Student: The target is bacterial SsrA-binding protein, with the sequence MGSERKPIPHGCAVEDDVKILARNRRARHDYAIEEDFEAGIALEGSEVKSIRAGHASIAEAYVRVSEGGAWVVGMHVARYKPAGAFQPDETRSRRLLLHEREIRVLAVGVERRGMTIIPLELYLRGKLVKLRIGLGRGKRQYDKRQELRRREDERTAQRARSYRHGGDDR

The starting minibinder is QSFEDLSEDIQEQLNQAISEIKEDMGGISEELVDIFRESAFLIMANAKSDEEFEAVAKKVLAEKGLDFSEYSYYMESAYIAARADQ

All structures and outcomes here are computed predictions, not laboratory measurements.

What happens with the binder swap E76Q?

Tutor: Glu76, in helix 4, forms a salt bridge with target Arg95 and rests against Leu97. The swap reduces predicted binding. No reliable placement emerges for this binder, which suggests that the charge helps anchor it.

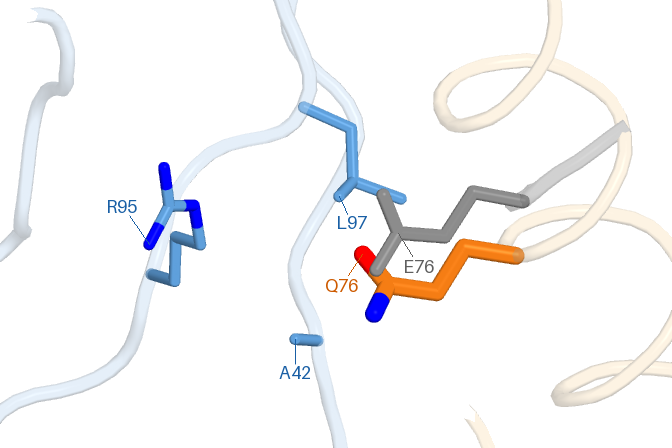
E76Q near target Arg95 and Leu97, with the old side chain gray, the new one orange and target residues blue. In every panel, a dashed line is a polar contact in that particular model; the text counts only contacts that most of the models share.

Student: What about Q13V, in helix 1?

Tutor: Gln13 lies against target Lys127. This design scores far above the start and becomes the baseline. Valine keeps that contact, while Lys127 trades its salt bridge with binder Glu12 for one with Asp85. A compact, nonpolar group may suit the lysine's hydrocarbon stem.

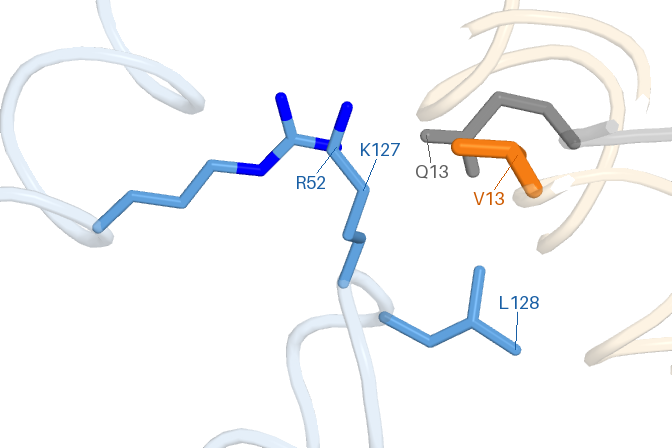
Q13V beside target Arg52, Lys127 and Leu128.

Student: With Val13 in place, how does I80S fare?

Tutor: Ile80, in helix 4, nestles against target Ala42 and Leu43. Predicted binding is greatly reduced. Serine touches Leu43 and hydrogen-bonds to its backbone, but loses Ala42. The binder shifts, and its Tyr73 loses a hydrogen bond to target Lys130. Isoleucine's hydrophobic bulk probably seats the helix.

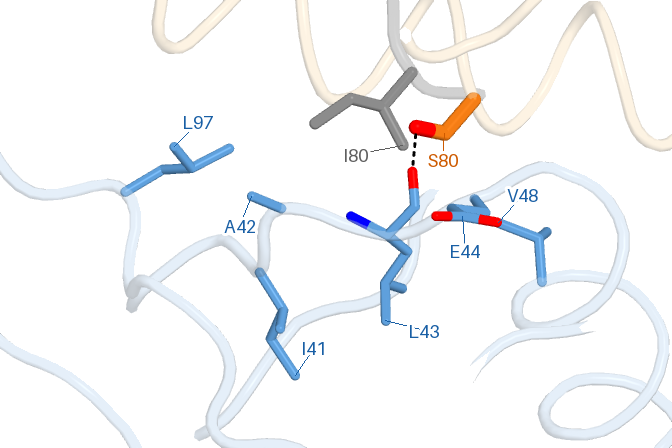
I80S with target Ala42, Leu43 and Val48.

Student: And A81W, next door?

Tutor: Ala81 only grazes target Arg52, Lys127 and Leu128. Tryptophan is predicted to be very damaging. It presses against Leu128, but binder Asp85 loses its salt bridges to Arg52 and Lys127. The large ring may crowd those partners.

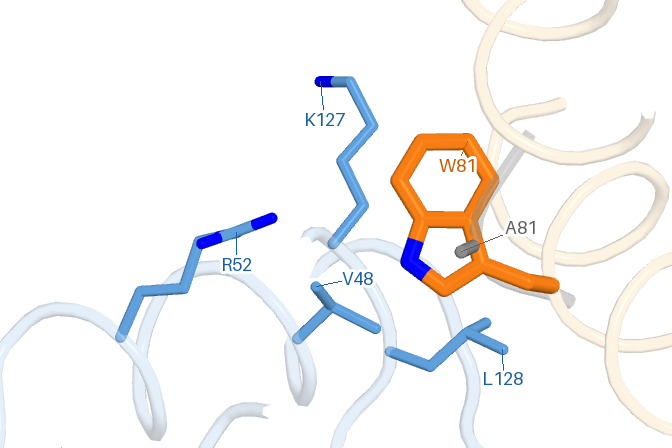
A81W among target Val48, Arg52, Lys127 and Leu128.

Student: What does E20D do?

Tutor: Glu20, in helix 1, pairs with target Lys130 and touches Arg125, but also sits near the negative Glu38. Predicted binding is essentially unchanged, and the baseline keeps Glu20. Aspartate pairs with Arg125 instead, while binder Tyr73 and Ser77 gain hydrogen bonds to target Glu38 and Lys130, respectively. The exchanges seem to balance.

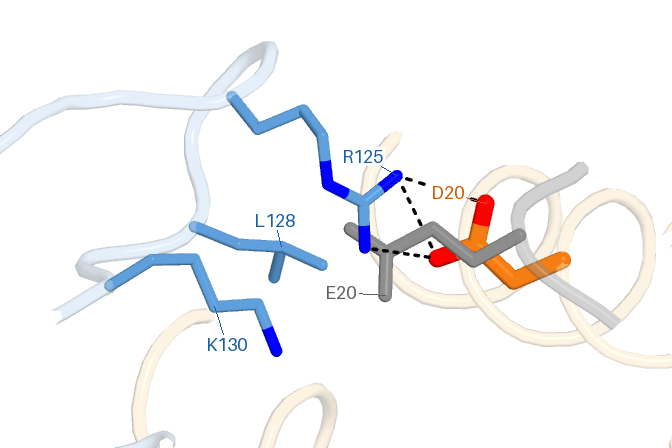
E20D near target Arg125, Leu128 and Lys130.

Student: How about the same shortening in E76D?

Tutor: Glu76 reaches target Arg95 and Leu97. The aspartate design scores far below the baseline. Its docking is too uncertain to read contacts from, but since the charge is preserved, glutamate's length likely matters too.

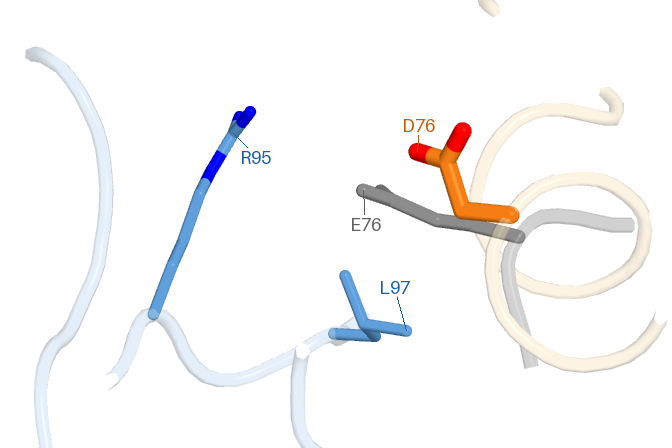
E76D with target Arg95 and Leu97.

Student: What comes of I28G?

Tutor: Ile28 sits in a binder loop and has no lasting contact with the target. Predicted binding is sharply reduced. Glycine has none either, and binder Gln16 gains a hydrogen bond to the backbone of target Arg125, so the contacts don't explain the result. Perhaps isoleucine supports the binder's own fold.

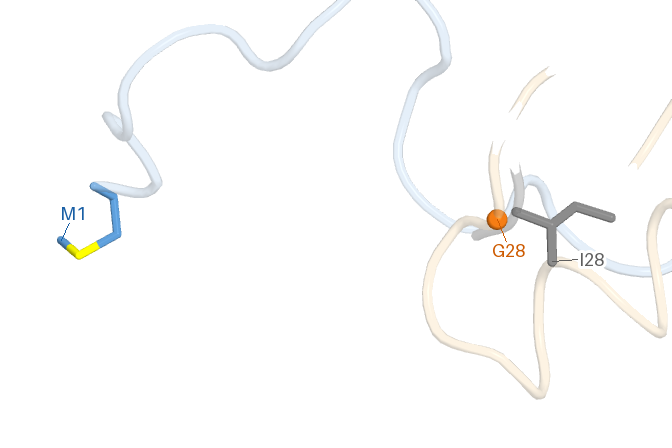
I28G, shown with target Met1.

Student: And the charge reversal D50K?

Tutor: Asp50, in helix 3, lies close to target Glu44, another negative residue. The swap is predicted to be damaging. Lysine touches Glu44 and forms a salt bridge with it, which leaves the loss unexplained. An attractive pair alone doesn't guarantee a better design.

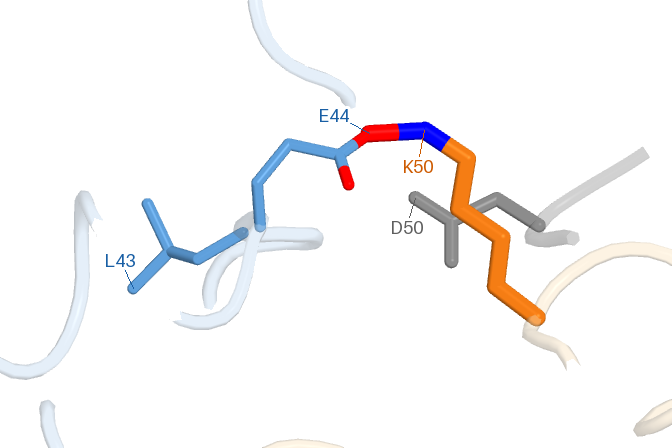
D50K beside target Leu43 and Glu44.

Student: How does A81N compare?

Tutor: Ala81 makes just glancing contact with target Arg52, Lys127 and Leu128. Predicted binding is improved, so Asn81 joins Val13 in the baseline. Asparagine rests on Leu128 and hydrogen-bonds to the backbone of target Val129, while its own backbone bonds to Arg52. Binder Gln16 also meets target Arg125. A modest polar side chain appears to satisfy the target's backbone without crowding.

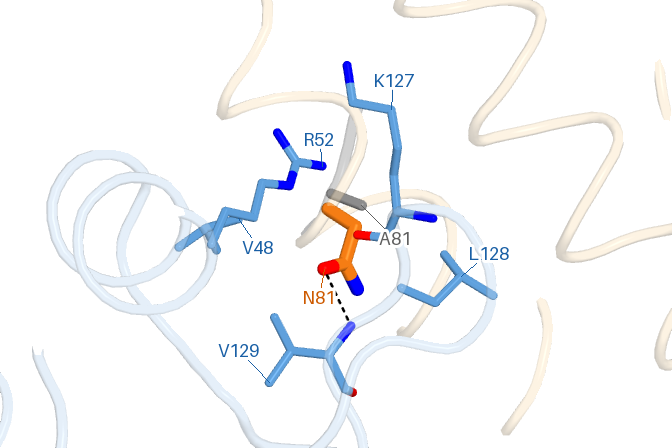
A81N among target Arg52, Leu128 and Val129.

Student: What follows from N81M?

Tutor: Asn81 has those hydrogen bonds to target Arg52 and Val129, plus the Leu128 contact. Methionine scores far below it. It touches target Val48, Leu128 and Val129, but both hydrogen bonds vanish, as do the links from binder Ala84 to target Lys49 and from binder Asp85 to target Lys127. Greasy bulk apparently cannot replace the polar fit.

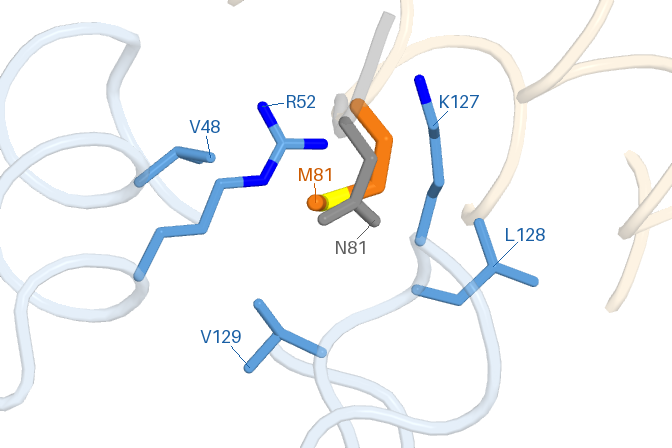
N81M with target Val48, Arg52, Leu128 and Val129.

Student: Back in helix 1, what about Q16D?

Tutor: Gln16 leans on target Arg125 and Leu128. The swap is predicted to be tolerated, with no clear gain, so Gln16 stays. Aspartate contacts target Gly126 and Leu128 and hydrogen-bonds to the Lys127 backbone, while Arg125 pairs with binder Glu23 and Asp24. This region seems to accept alternative arrangements.

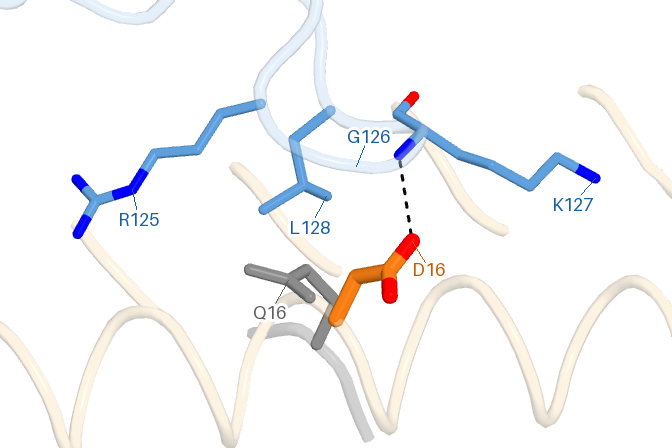
Q16D along target Arg125, Gly126, Lys127 and Leu128.

Student: What is the effect of E76Y?

Tutor: Glu76 bridges to target Arg95 and lies on Leu97. With tyrosine, predicted binding is strongly reduced. The ring keeps Leu97 but loses the salt bridge. Binder Ile80 also leaves target Ala42, and binder Asn81 loses its bond to target Arg52. Taken with glutamine and aspartate, this suggests a need for both negative charge and reach.

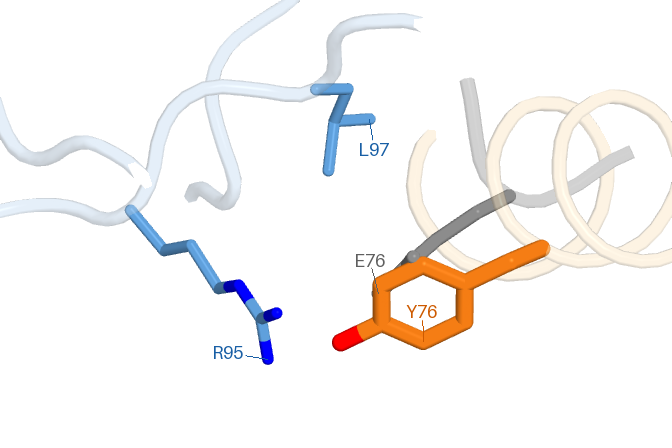
E76Y beside target Arg95 and Leu97.

Student: And D85P, near the end of helix 4?

Tutor: Asp85 forms salt bridges with target Arg52 and Lys127. The design scores below the baseline. Proline gives up both and touches target Gly45, while the backbone of binder Ala84 loses its hydrogen bond to target Lys49. Lost charge is a likely cause, and proline may also distort the helix end.

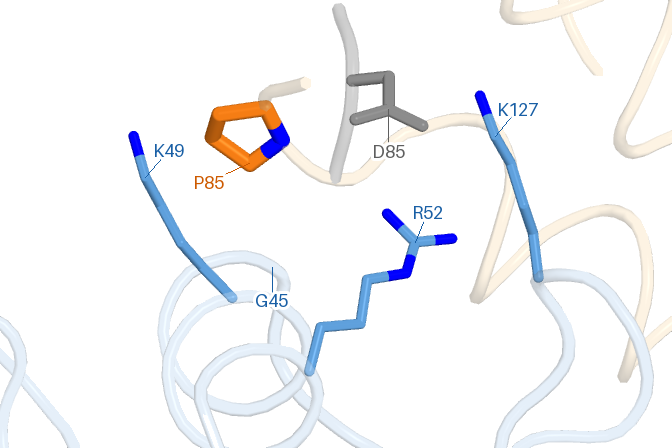
D85P near target Gly45, Lys49, Arg52 and Lys127.

Student: What if the swap is D85Q?

Tutor: The aspartate again starts out paired with target Arg52 and Lys127. Glutamine is predicted to be highly damaging. It merely brushes Arg52, supporting the idea that the charge matters. Why it costs more than proline is unclear from the contacts.

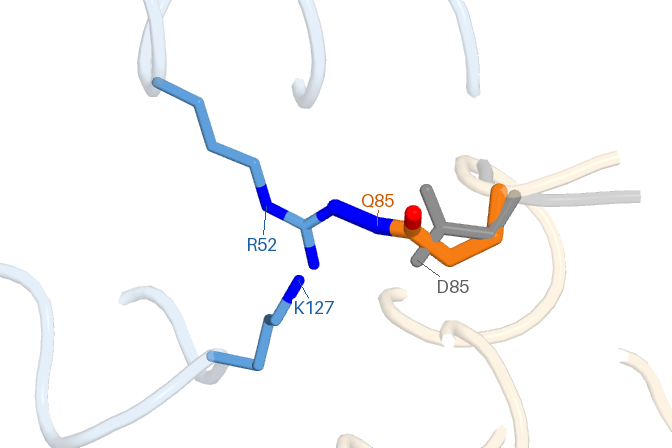
D85Q with target Arg52 and Lys127.

Student: How does S77E turn out?

Tutor: Ser77, in helix 4, lightly touches target Leu97, Leu128 and Lys130. Predicted binding is reduced. Glutamate gains firmer contact with Leu128 and a salt bridge to Lys130, so the contacts offer no explanation. Possibly, stripping water from a larger, charged group costs more than the pairing returns.

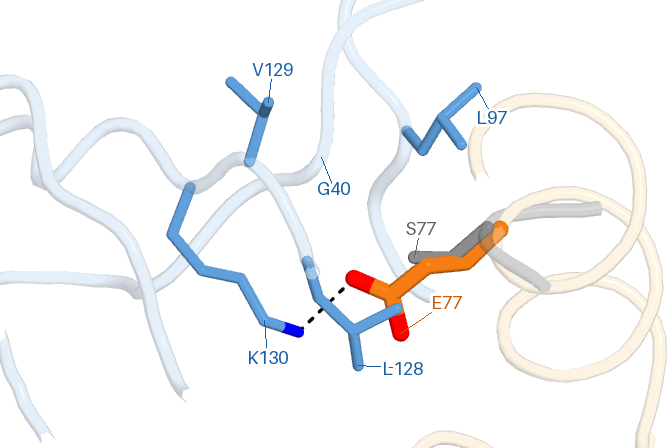
S77E among target Leu97, Leu128 and Lys130.

Student: What about D24E?

Tutor: Asp24, in helix 1, scarcely reaches target Glu4 and Arg5. This design scores below the baseline. Glutamate pairs with Arg5, and its backbone hydrogen-bonds to target Ser3. Those gains don't account for the outcome, though tying down a potentially flexible chain end might carry a cost.

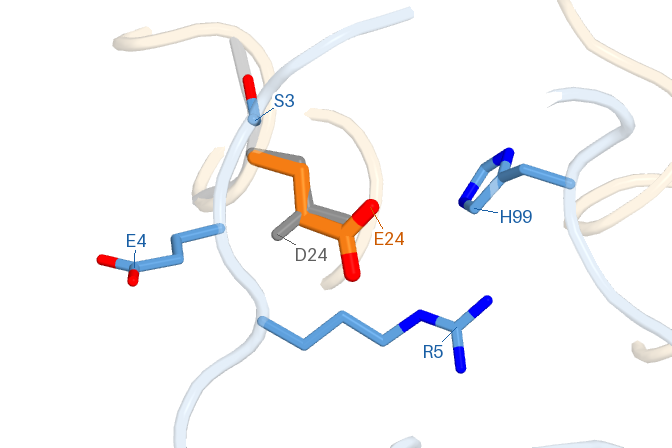
D24E near target Ser3, Glu4 and Arg5.

Student: And V13Y?

Tutor: Val13 sits against target Lys127. Tyrosine greatly reduces predicted binding. It contacts target Arg52, Lys127 and Leu128 and hydrogen-bonds to Arg52, but binder Asn81 loses its bond to Arg52, and binder Asp85 its bridge to Lys127. The ring probably intrudes on partners that helix 4 uses.

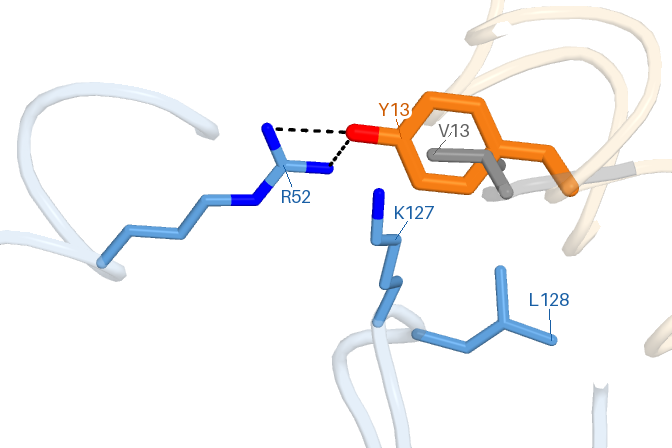
V13Y beside target Arg52, Lys127 and Leu128.

Student: Which design is best overall?

Tutor: The one carrying Q13V and A81N, which scores far above the start and has a confidently predicted interface. Its sequence is QSFEDLSEDIQEVLNQAISEIKEDMGGISEELVDIFRESAFLIMANAKSDEEFEAVAKKVLAEKGLDFSEYSYYMESAYINARADQ

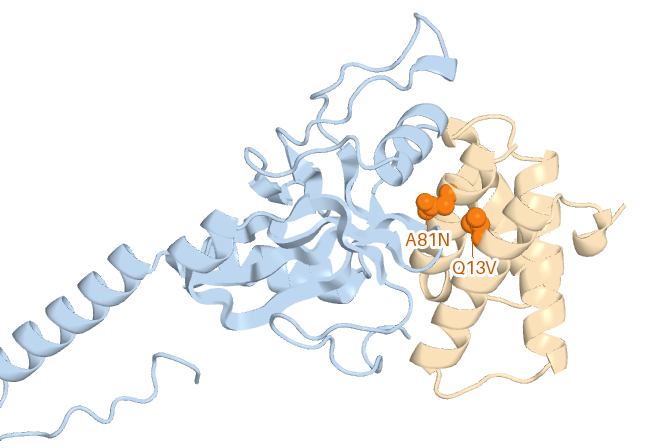
The whole final complex, with the target pale blue, the binder pale orange and the changed side chains, Val13 and Asn81, as orange spheres.

Student: So what does this target want from a binder?

Tutor: The predictions favor an interface carried by helix 4. That means glutamate at 76 to reach target Arg95, hydrophobic isoleucine at 80 against target Ala42 and Leu43, asparagine at 81 for the backbone of target Val129, and aspartate at 85 for target Arg52 and Lys127. Binder Tyr73, Tyr74 and Ala84 also make contacts, though no swap tests them.

In helix 1, they favor compact valine at 13, while positions 16 and 20 each tolerate aspartate. They also favor keeping binder Asp24, Ile28, Asp50 and Ser77 over the replacements tried.

They disfavor bulky side chains at 13 and 81, serine at 80, a shorter acid at 76, and loss of charge at 76 or 85. Above all, they favor preserving the helix 4 network over adding salt bridges wherever one can form.